Let's begin with the surface that the binder covered. The target was a universal stress protein from Thermodesulforhabdus norvegica, and the patch was formed by two helical stretches and the loops that follow them. It mixed hydrophobic side chains with charged ones and some exposed backbone. The binder was a nanobody of 112 residues.

The target sequence: MEDRILAVINGKELLRETLVRACEFAARTSAAVLVLVVLQEDSDCLLESEIRSRIEPLIDEQRLNGINVEYFIVWGDVRREVIRFIVEHNVNSVVWPFVENEEILSAAVQVQRVTGCRVEFVRSRMKQ

The starting nanobody: EVQLVESGGGLVQAGGSLRLSCVASGISLGNRMLAWYRQPPGNERDWVATIAFGGTTYADSVKGRFTVSRDNAKNTLYLQMNSLEPEDTATYYCWDIDEEIWGQGTLVTVSS

Modelled complex:
Amino acid sequence: MEDRILAVINGKELLRETLVRACEFAARTSAAVLVLVVLQEDSDCLLESEIRSRIEPLIDEQRLNGINVEYFIVWGDVRREVIRFIVEHNVNSVVWPFVENEEILSAAVQVQRVTGCRVEFVRSRMKQ
Amino acid sequence: EVQLVESGGGLVQAGGSLRLSCVASGISLGNRMLAWYRQPPGNERDWVATIAFGGTTYADSVKGRFTVSRDNAKNTLYLQMNSLEPEDTATYYCWDIDEEIWGQGTLVTVSS
Repeated sequence: MEDRILAVINGKELLRETLVRACEFAARTSAAVLVLVVLQEDSDCLLESEIRSRIEPLIDEQRLNGINVEYFIVWGDVRREVIRFIVEHNVNSVVWPFVENEEILSAAVQVQRVTGCRVEFVRSRMKQ
Repeated sequence: EVQLVESGGGLVQAGGSLRLSCVASGISLGNRMLAWYRQPPGNERDWVATIAFGGTTYADSVKGRFTVSRDNAKNTLYLQMNSLEPEDTATYYCWDIDEEIWGQGTLVTVSS
């Protein structure tokens, strides 16, 4: 059975880093990559359009490198939508952006608790 | 006030089967995401299974032996346990992911 790695995108912060990190894992393990963008219900169409314009070239680039990757956009609560996606798509591992937002970070903890998935955080590198 | 009440636990011989129930009140189980956990004697709670809209997922230790289902008309979540082993001995809890509440638990003892 093919392993499936989920990259969670909840906005523009760490979007590239999260997607690329998941694809780096997939390159080493021959896993498929699923990218799930979760937008809040009140997000405007400009945010959706901008996220699509950033994701599509990255996915095209990864596919040229031989990675099996596709993306999905959903609207709702990040915790609920990610759990649902994991269960419905038999996801094994999750790559999660380490943004300064307690709701987003606590959602990752809940995802681990109820799915058994491994969660890896992607961070910006800090310099002194 | 939301309550979850587990039942169906008991003593069973290894290799046997048992079905646990979790009845909800104060909420409709409908499209909710629900989980089963178990706590072996003297140990921490372990995740067993989760049910969502279009699927279920299971811990490796129970995959192929346990099945989660729900009956929305009875507002009840089920855990069908087959091929029970002594290592399955635990208090079993249902958990509503959205309300973050536990039931009281039901004890399952599997004898050799």

I'll number residues sequentially along each chain, rather than by an antibody scheme. Every structure and outcome here came from computer prediction, and none from an experiment.

At the start, the nanobody's Met33, in CDR1, lay against the target's Arg80, Ile83 and Arg84. Its framework residues Tyr37 and Trp47 hydrogen-bonded to the target backbone at Arg113 and Val114, respectively. CDR2 reached the target's Arg84, Val87, Glu88 and Val114, while CDR3 met Arg79, Arg80 and Val114. A script chose the changes, each made on the best design so far.

## Trial 1: Glu99 in CDR3

With E99H, the starting design was predicted to be matched as a binder of the target. Neither the nanobody's glutamate nor the histidine replacing it kept a steady contact with the target. Removing a negative charge there apparently mattered little, and Glu99 stayed.

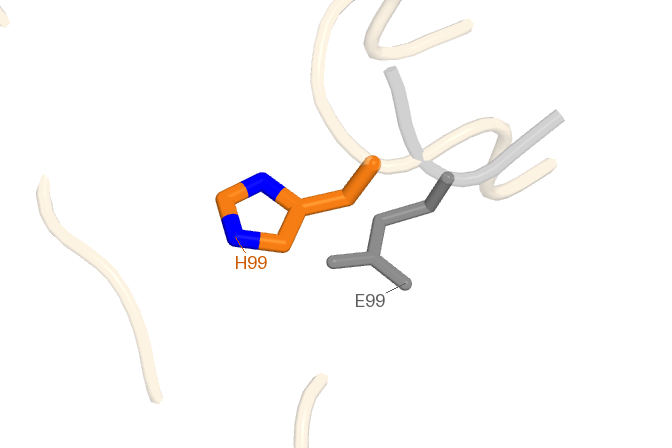
The E99H change, with no target residue near enough to draw; close-ups show the old side chain in gray, the new one in orange and target residues in blue. Each close-up shows one of several predicted models, with close polar atoms joined by dashes; the text counts only contacts that most of the models share.

## Trial 2: Ala52 in CDR2

Predicted binding after A52M was weaker. The binder's small alanine had rested against the target's Val87, but with methionine the complex could not be modelled reliably, so I have no new contacts to describe. The long side chain may simply have needed more room than was available. Ala52 remained.

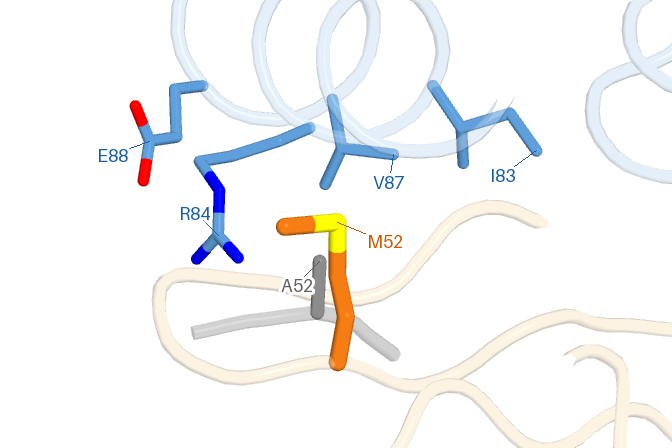
A52M beside the target's Ile83, Arg84, Val87 and Glu88.

## Trial 3: Thr57 in CDR2

With T57R, the predicted affinity for the target rose. Threonine had only grazed the target's Val87 and Thr115. Arginine lay along Ile86, Val87 and Thr115, and hydrogen-bonded to the backbone of Val91 and Thr115. Elsewhere, the binder's Glu100 gained a salt bridge with the target's Arg79.

Think of arginine as a long hydrocarbon stalk with a tip that donates hydrogen bonds. Both parts seemed useful here, the stalk covering hydrophobic surface and the tip reaching backbone oxygens. T57R was carried forward.

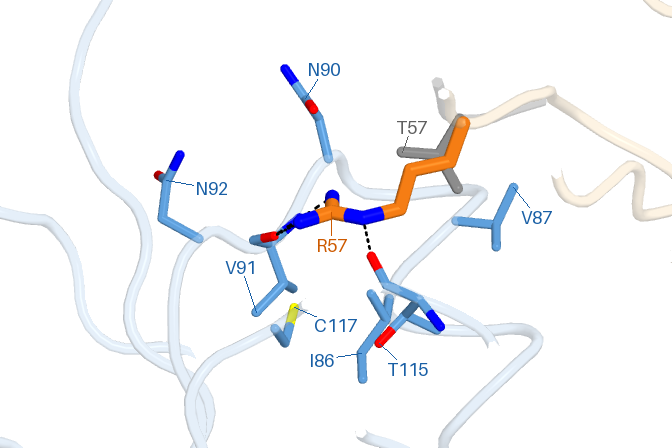
T57R among the target's Ile86, Val87, Val91, Thr115 and their neighbours.

## Trial 4: Arg57 in CDR2

R57M left the best design so far as the better predicted binder. Methionine still covered the target's Ile86, Val87 and Thr115, but the hydrogen bonds to the backbone of Val91 and Thr115 disappeared. That roughly separated arginine's two roles, and suggested that its polar tip contributed something hydrophobic contact could not replace. Arg57 stayed.

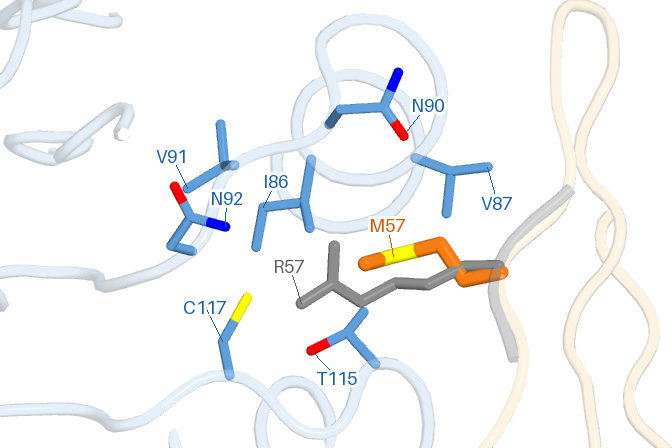
R57M with target residues including Ile86, Val87, Val91 and Thr115.

## Trial 5: Phe53 in CDR2

Binding after F53Y was computed to be about the same. The binder's phenylalanine had lain against the target's Arg84 in the starting design, but by now it only brushed Glu88, and tyrosine did likewise. The added hydroxyl found no evident partner, so the change was set aside.

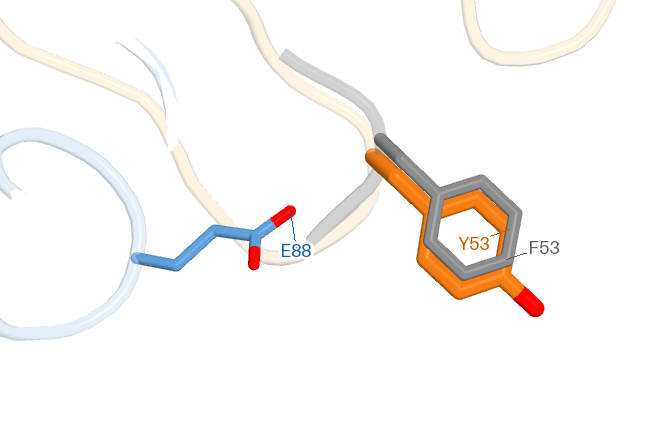
F53Y next to the target's Glu88.

## Trial 6: Gly54 in CDR2

With G54R, the modelled affinity went up. The glycine's backbone had hydrogen-bonded to the target's Glu88. Arginine preserved that bond and added a side chain that lay against the same glutamate. A positive charge near an acidic residue is plausibly helpful too, although no salt bridge was seen. G54R joined T57R in the best design so far.

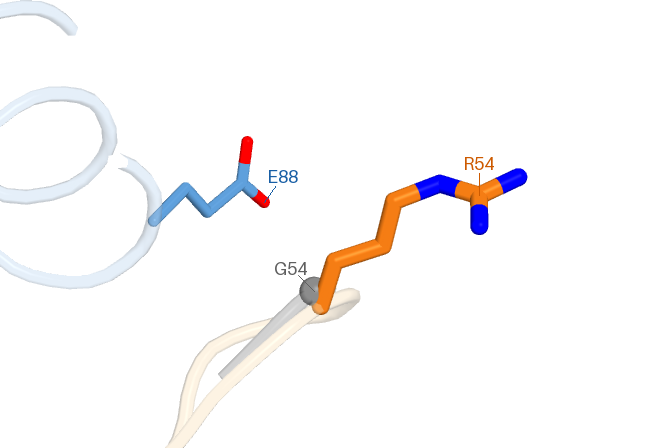
G54R alongside the target's Glu88.

## Trial 7: Thr50 in CDR2

After T50V, the best design so far remained the stronger predicted binder. Threonine had touched the target's Val87 and hydrogen-bonded to the backbone of Val114. Valine touched both residues but made no hydrogen bond. These side chains are nearly the same shape, with a methyl in place of a hydroxyl, so the lost bond was the likeliest explanation. Thr50 was retained.

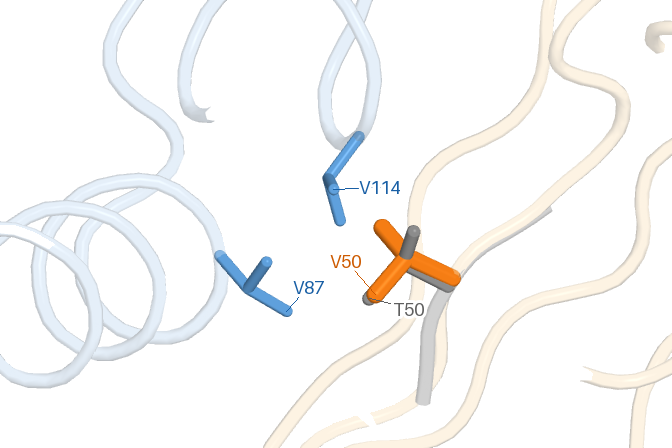
T50V near the target's Val87 and Val114.

## Trial 8: Ala52 in CDR2

Binding after A52V was predicted to be stronger. Alanine by now touched the target's Val87 and Glu88, and valine had the same partners. Meanwhile, the binder's Trp95 lost contact with the target's Val114, and its Ile97 with Ile83, so the contacts alone did not explain the gain. Perhaps a compact, branched side chain filled the space more snugly, where methionine had been too long. A52V was carried forward.

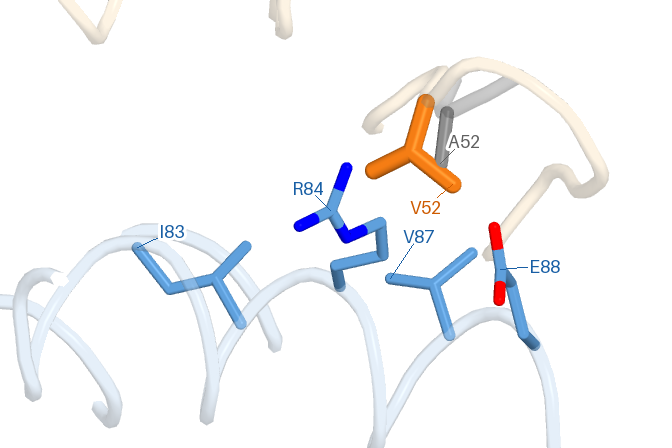
A52V with the target's Ile83, Arg84, Val87 and Glu88.

## Trial 9: Glu100 in CDR3

With E100R, the computed affinity stayed about where it was. At this stage the binder's glutamate was only skimming the target's Arg79 and Gln110. Arginine brought a positive charge close to Arg79, while the binder's Ile97 regained contact with the target's Ile83. You might expect like charges to be costly, but flexible side chains at the rim can often be screened by water. Glu100 stayed.

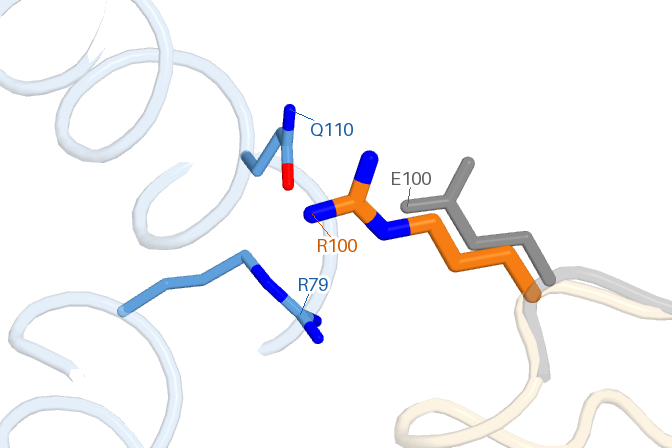
E100R near the target's Arg79 and Gln110.

## Trial 10: Asp98 in CDR3

D98I produced a design expected to bind about as well as the best design so far. Aspartate had formed a salt bridge with the target's Arg80. Isoleucine instead leaned on Arg80 and hydrogen-bonded through its own backbone to Arg79, and the binder's Trp95 touched the target's Val114 again. The new contacts may have offset the lost charge pair, or that pair may have been worth little. Asp98 was kept.

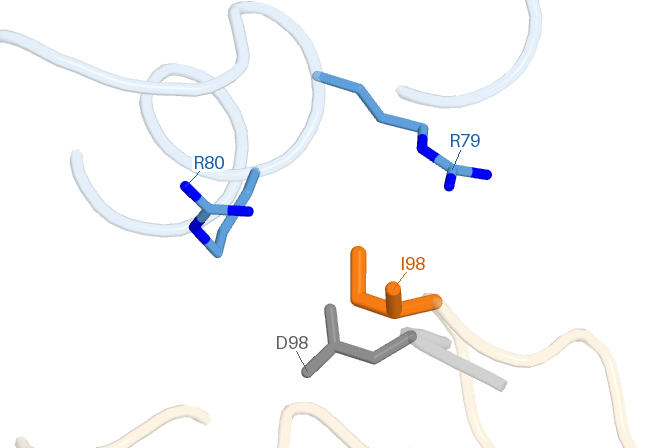
D98I beside the target's Arg79 and Arg80.

## Trial 11: Thr50 in CDR2

Predicted binding after T50L was much weaker. Leucine touched the target's Val87, Val114 and Thr115, but gave up threonine's hydrogen bond to the Val114 backbone. The binder's Val52 also lost contact with the target's Glu88. Like valine, leucine had no hydroxyl to offer, and its extra bulk may have displaced the neighbouring loop, which would account for the larger drop. Thr50 remained.

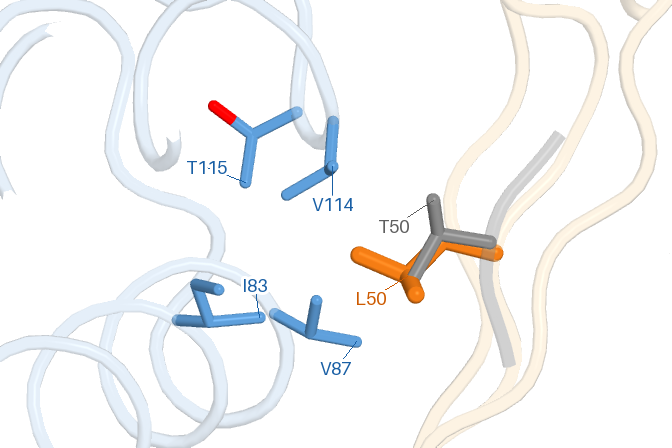
T50L among the target's Ile83, Val87, Val114 and Thr115.

## Trial 12: Val52 in CDR2

With V52L, the modelled affinity fell sharply. Valine had sat against the target's Val87 and Glu88, whereas leucine met Arg84 and Val87. The binder's Arg54 side chain came away from Glu88 too, and a renewed contact between its Trp95 and the target's Val114 did not compensate. Together with the methionine result, this suggested a space too tight for longer side chains. Val52 stayed.

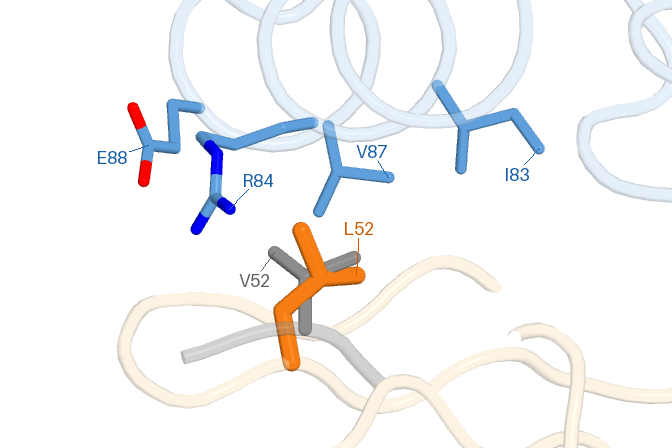
V52L against the target's Ile83, Arg84, Val87 and Glu88.

## Trial 13: Ile97 in CDR3

With I97M, the best design so far was roughly equalled in predicted binding. Isoleucine had touched the target's Val114 and made a backbone hydrogen bond to Arg79. Methionine lost those interactions and lay against Arg79 and Arg80, while the binder's Thr50 and Trp95 picked up contact with Val114. It looked like an even exchange in an accommodating loop, and Ile97 was retained.

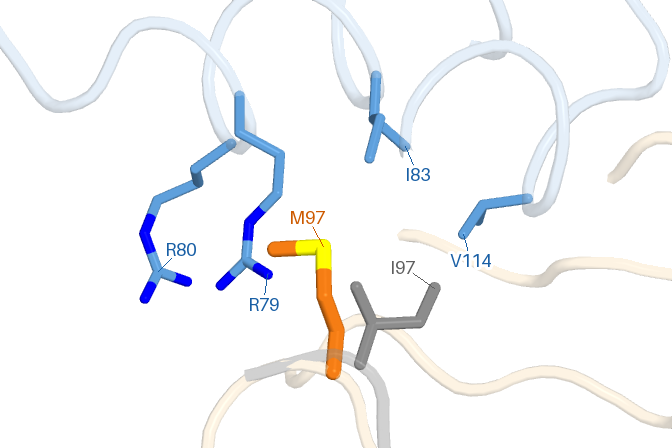
I97M with the target's Arg79, Arg80, Ile83 and Val114.

## Trial 14: Gly55 in CDR2

Binding after G55P was computed to be far weaker. Glycine had scarcely reached the target's Val87, and proline pressed against both Val87 and Glu88. The binder's Trp95 regained the target's Val114, but its Arg54 side chain lost contact with Glu88. Glycine can adopt backbone angles that proline's ring forbids, so the turn may have been forced out of shape. Gly55 was kept.

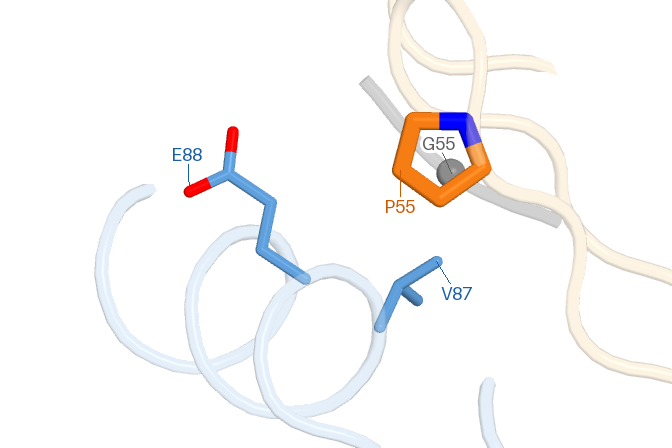
G55P next to the target's Val87 and Glu88.

## Trial 15: Arg57 in CDR2

With R57F, the predicted affinity dropped steeply. Arginine had covered the target's Ile86, Val87 and Thr115 while bonding to the backbone of Val91 and Thr115. With phenylalanine, no trustworthy arrangement of the complex emerged. A rigid ring cannot supply those bonds, and it may also have fitted less easily than flexible methionine. Arg57 remained.

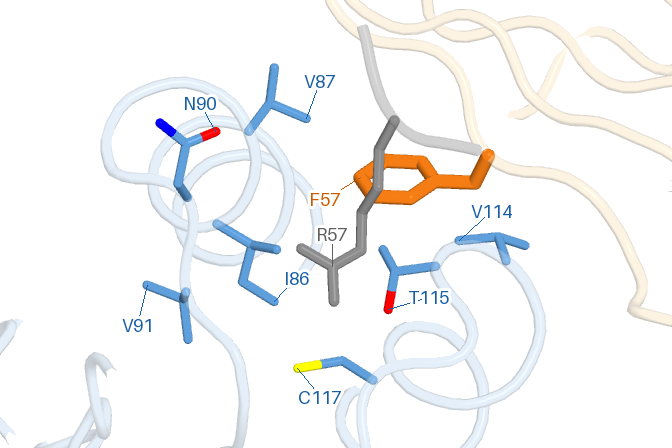
R57F with target residues including Ile86, Val87, Val91 and Thr115.

## Trial 16: Arg57 in CDR2

R57K gave a predicted binder on a par with the best design so far. Lysine kept contact with the target's Ile86 and Val87, and kept the hydrogen bond to the Thr115 backbone. It no longer lay against Thr115, and it bonded to Asn92 in place of the Val91 backbone. The binder's Thr50 also gained contact with the target's Val87, and its Ile97 with Ile83.

Lysine shares arginine's long stalk and positive, hydrogen-bonding tip, a combination that threonine, methionine and phenylalanine all lack. That was probably what this position needed. With no clear gain, Arg57 stayed.

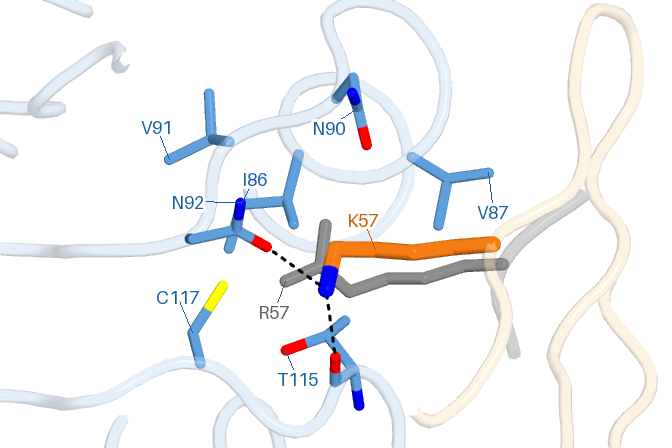
R57K among target residues including Ile86, Val87, Asn92 and Thr115.

## Trial 17: Val52 in CDR2

Modelled binding after V52T was much weaker. Threonine still touched the target's Val87 but lost valine's contact with Glu88. Notice that this reversed the swap we saw at the binder's position 50. Here the shape was preserved, but a hydroxyl arrived without finding a hydrogen bond to the target, and partly burying it was probably costly. Val52 was retained.

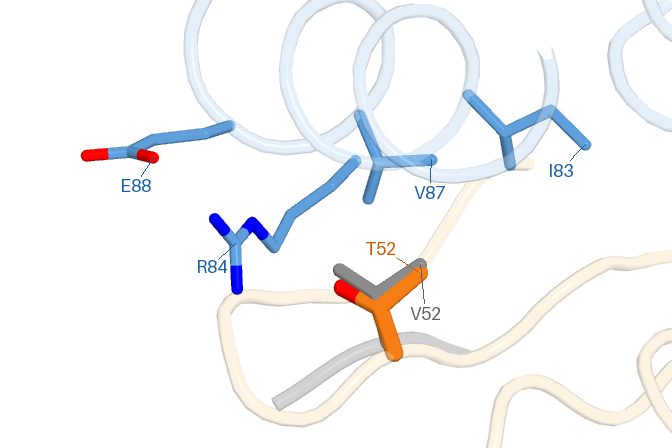
V52T beside the target's Ile83, Arg84, Val87 and Glu88.

## Trial 18: Phe53 in CDR2

With F53P, the predicted affinity increased. Phenylalanine had only brushed the target's Glu88, and proline made similarly faint contact with Arg84 and Glu88, so the contacts offered little explanation. Since tyrosine had changed little, and the aromatic ring now proved dispensable, proline may have helped by holding the loop in a suitable shape. F53P was carried forward.

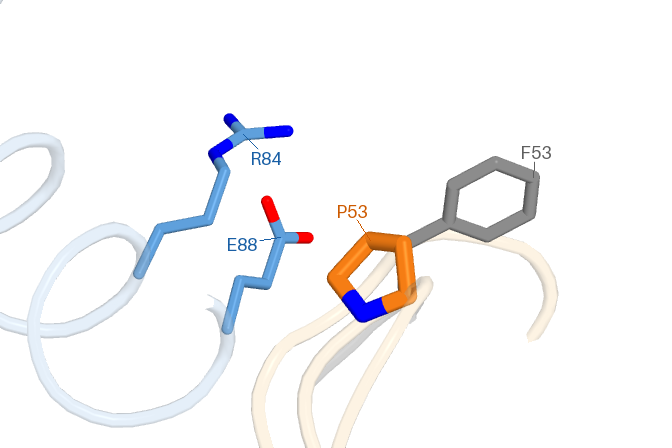
F53P near the target's Arg84 and Glu88.

That brought us to the best design overall, A52V+F53P+G54R+T57R, with every retained change in CDR2. It was predicted to bind far better than the starting nanobody, and its interface was modelled with confidence.

The final sequence: EVQLVESGGGLVQAGGSLRLSCVASGISLGNRMLAWYRQPPGNERDWVATIVPRGTRYADSVKGRFTVSRDNAKNTLYLQMNSLEPEDTATYYCWDIDEEIWGQGTLVTVSS

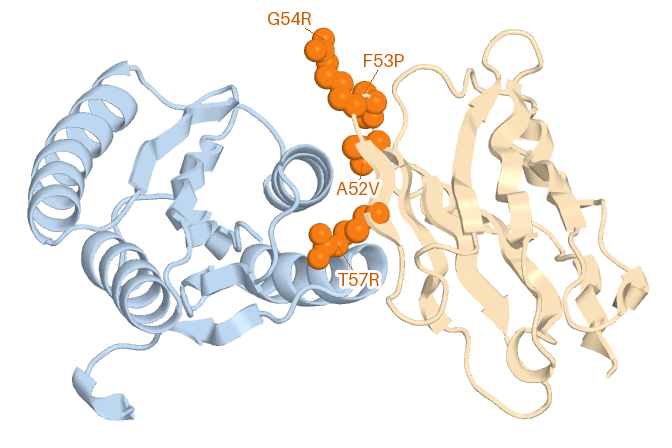
The whole final complex, with the target in pale blue, the binder in pale orange and the side chains that differ from the start as orange spheres.

So what did this target want from a binder? The predictions favored a close fit of CDR2 around the target's Val87 and Glu88, supported by hydrogen bonds to exposed target backbone. In the binder, that meant threonine at position 50 to bond to the target's Val114, and compact, hydrophobic valine at 52. It meant proline at 53, arginine at 54 against the target's Glu88, and glycine at 55. Position 57 called for arginine or lysine, long enough to cross the target's Ile86 and Val87 and bond to the Thr115 backbone.

The binder's Met33, Tyr37 and Trp47 had the same contacts at the end as at the start, though they were never varied. CDR3 finished with Asp98 and Glu100 paired to the target's Arg80 and Arg79, yet none of the single changes at positions 97 to 100 made much predicted difference. What the predictions disfavored was a purely hydrophobic side chain at 50 or 57, a longer or polar one at 52, and proline at 55.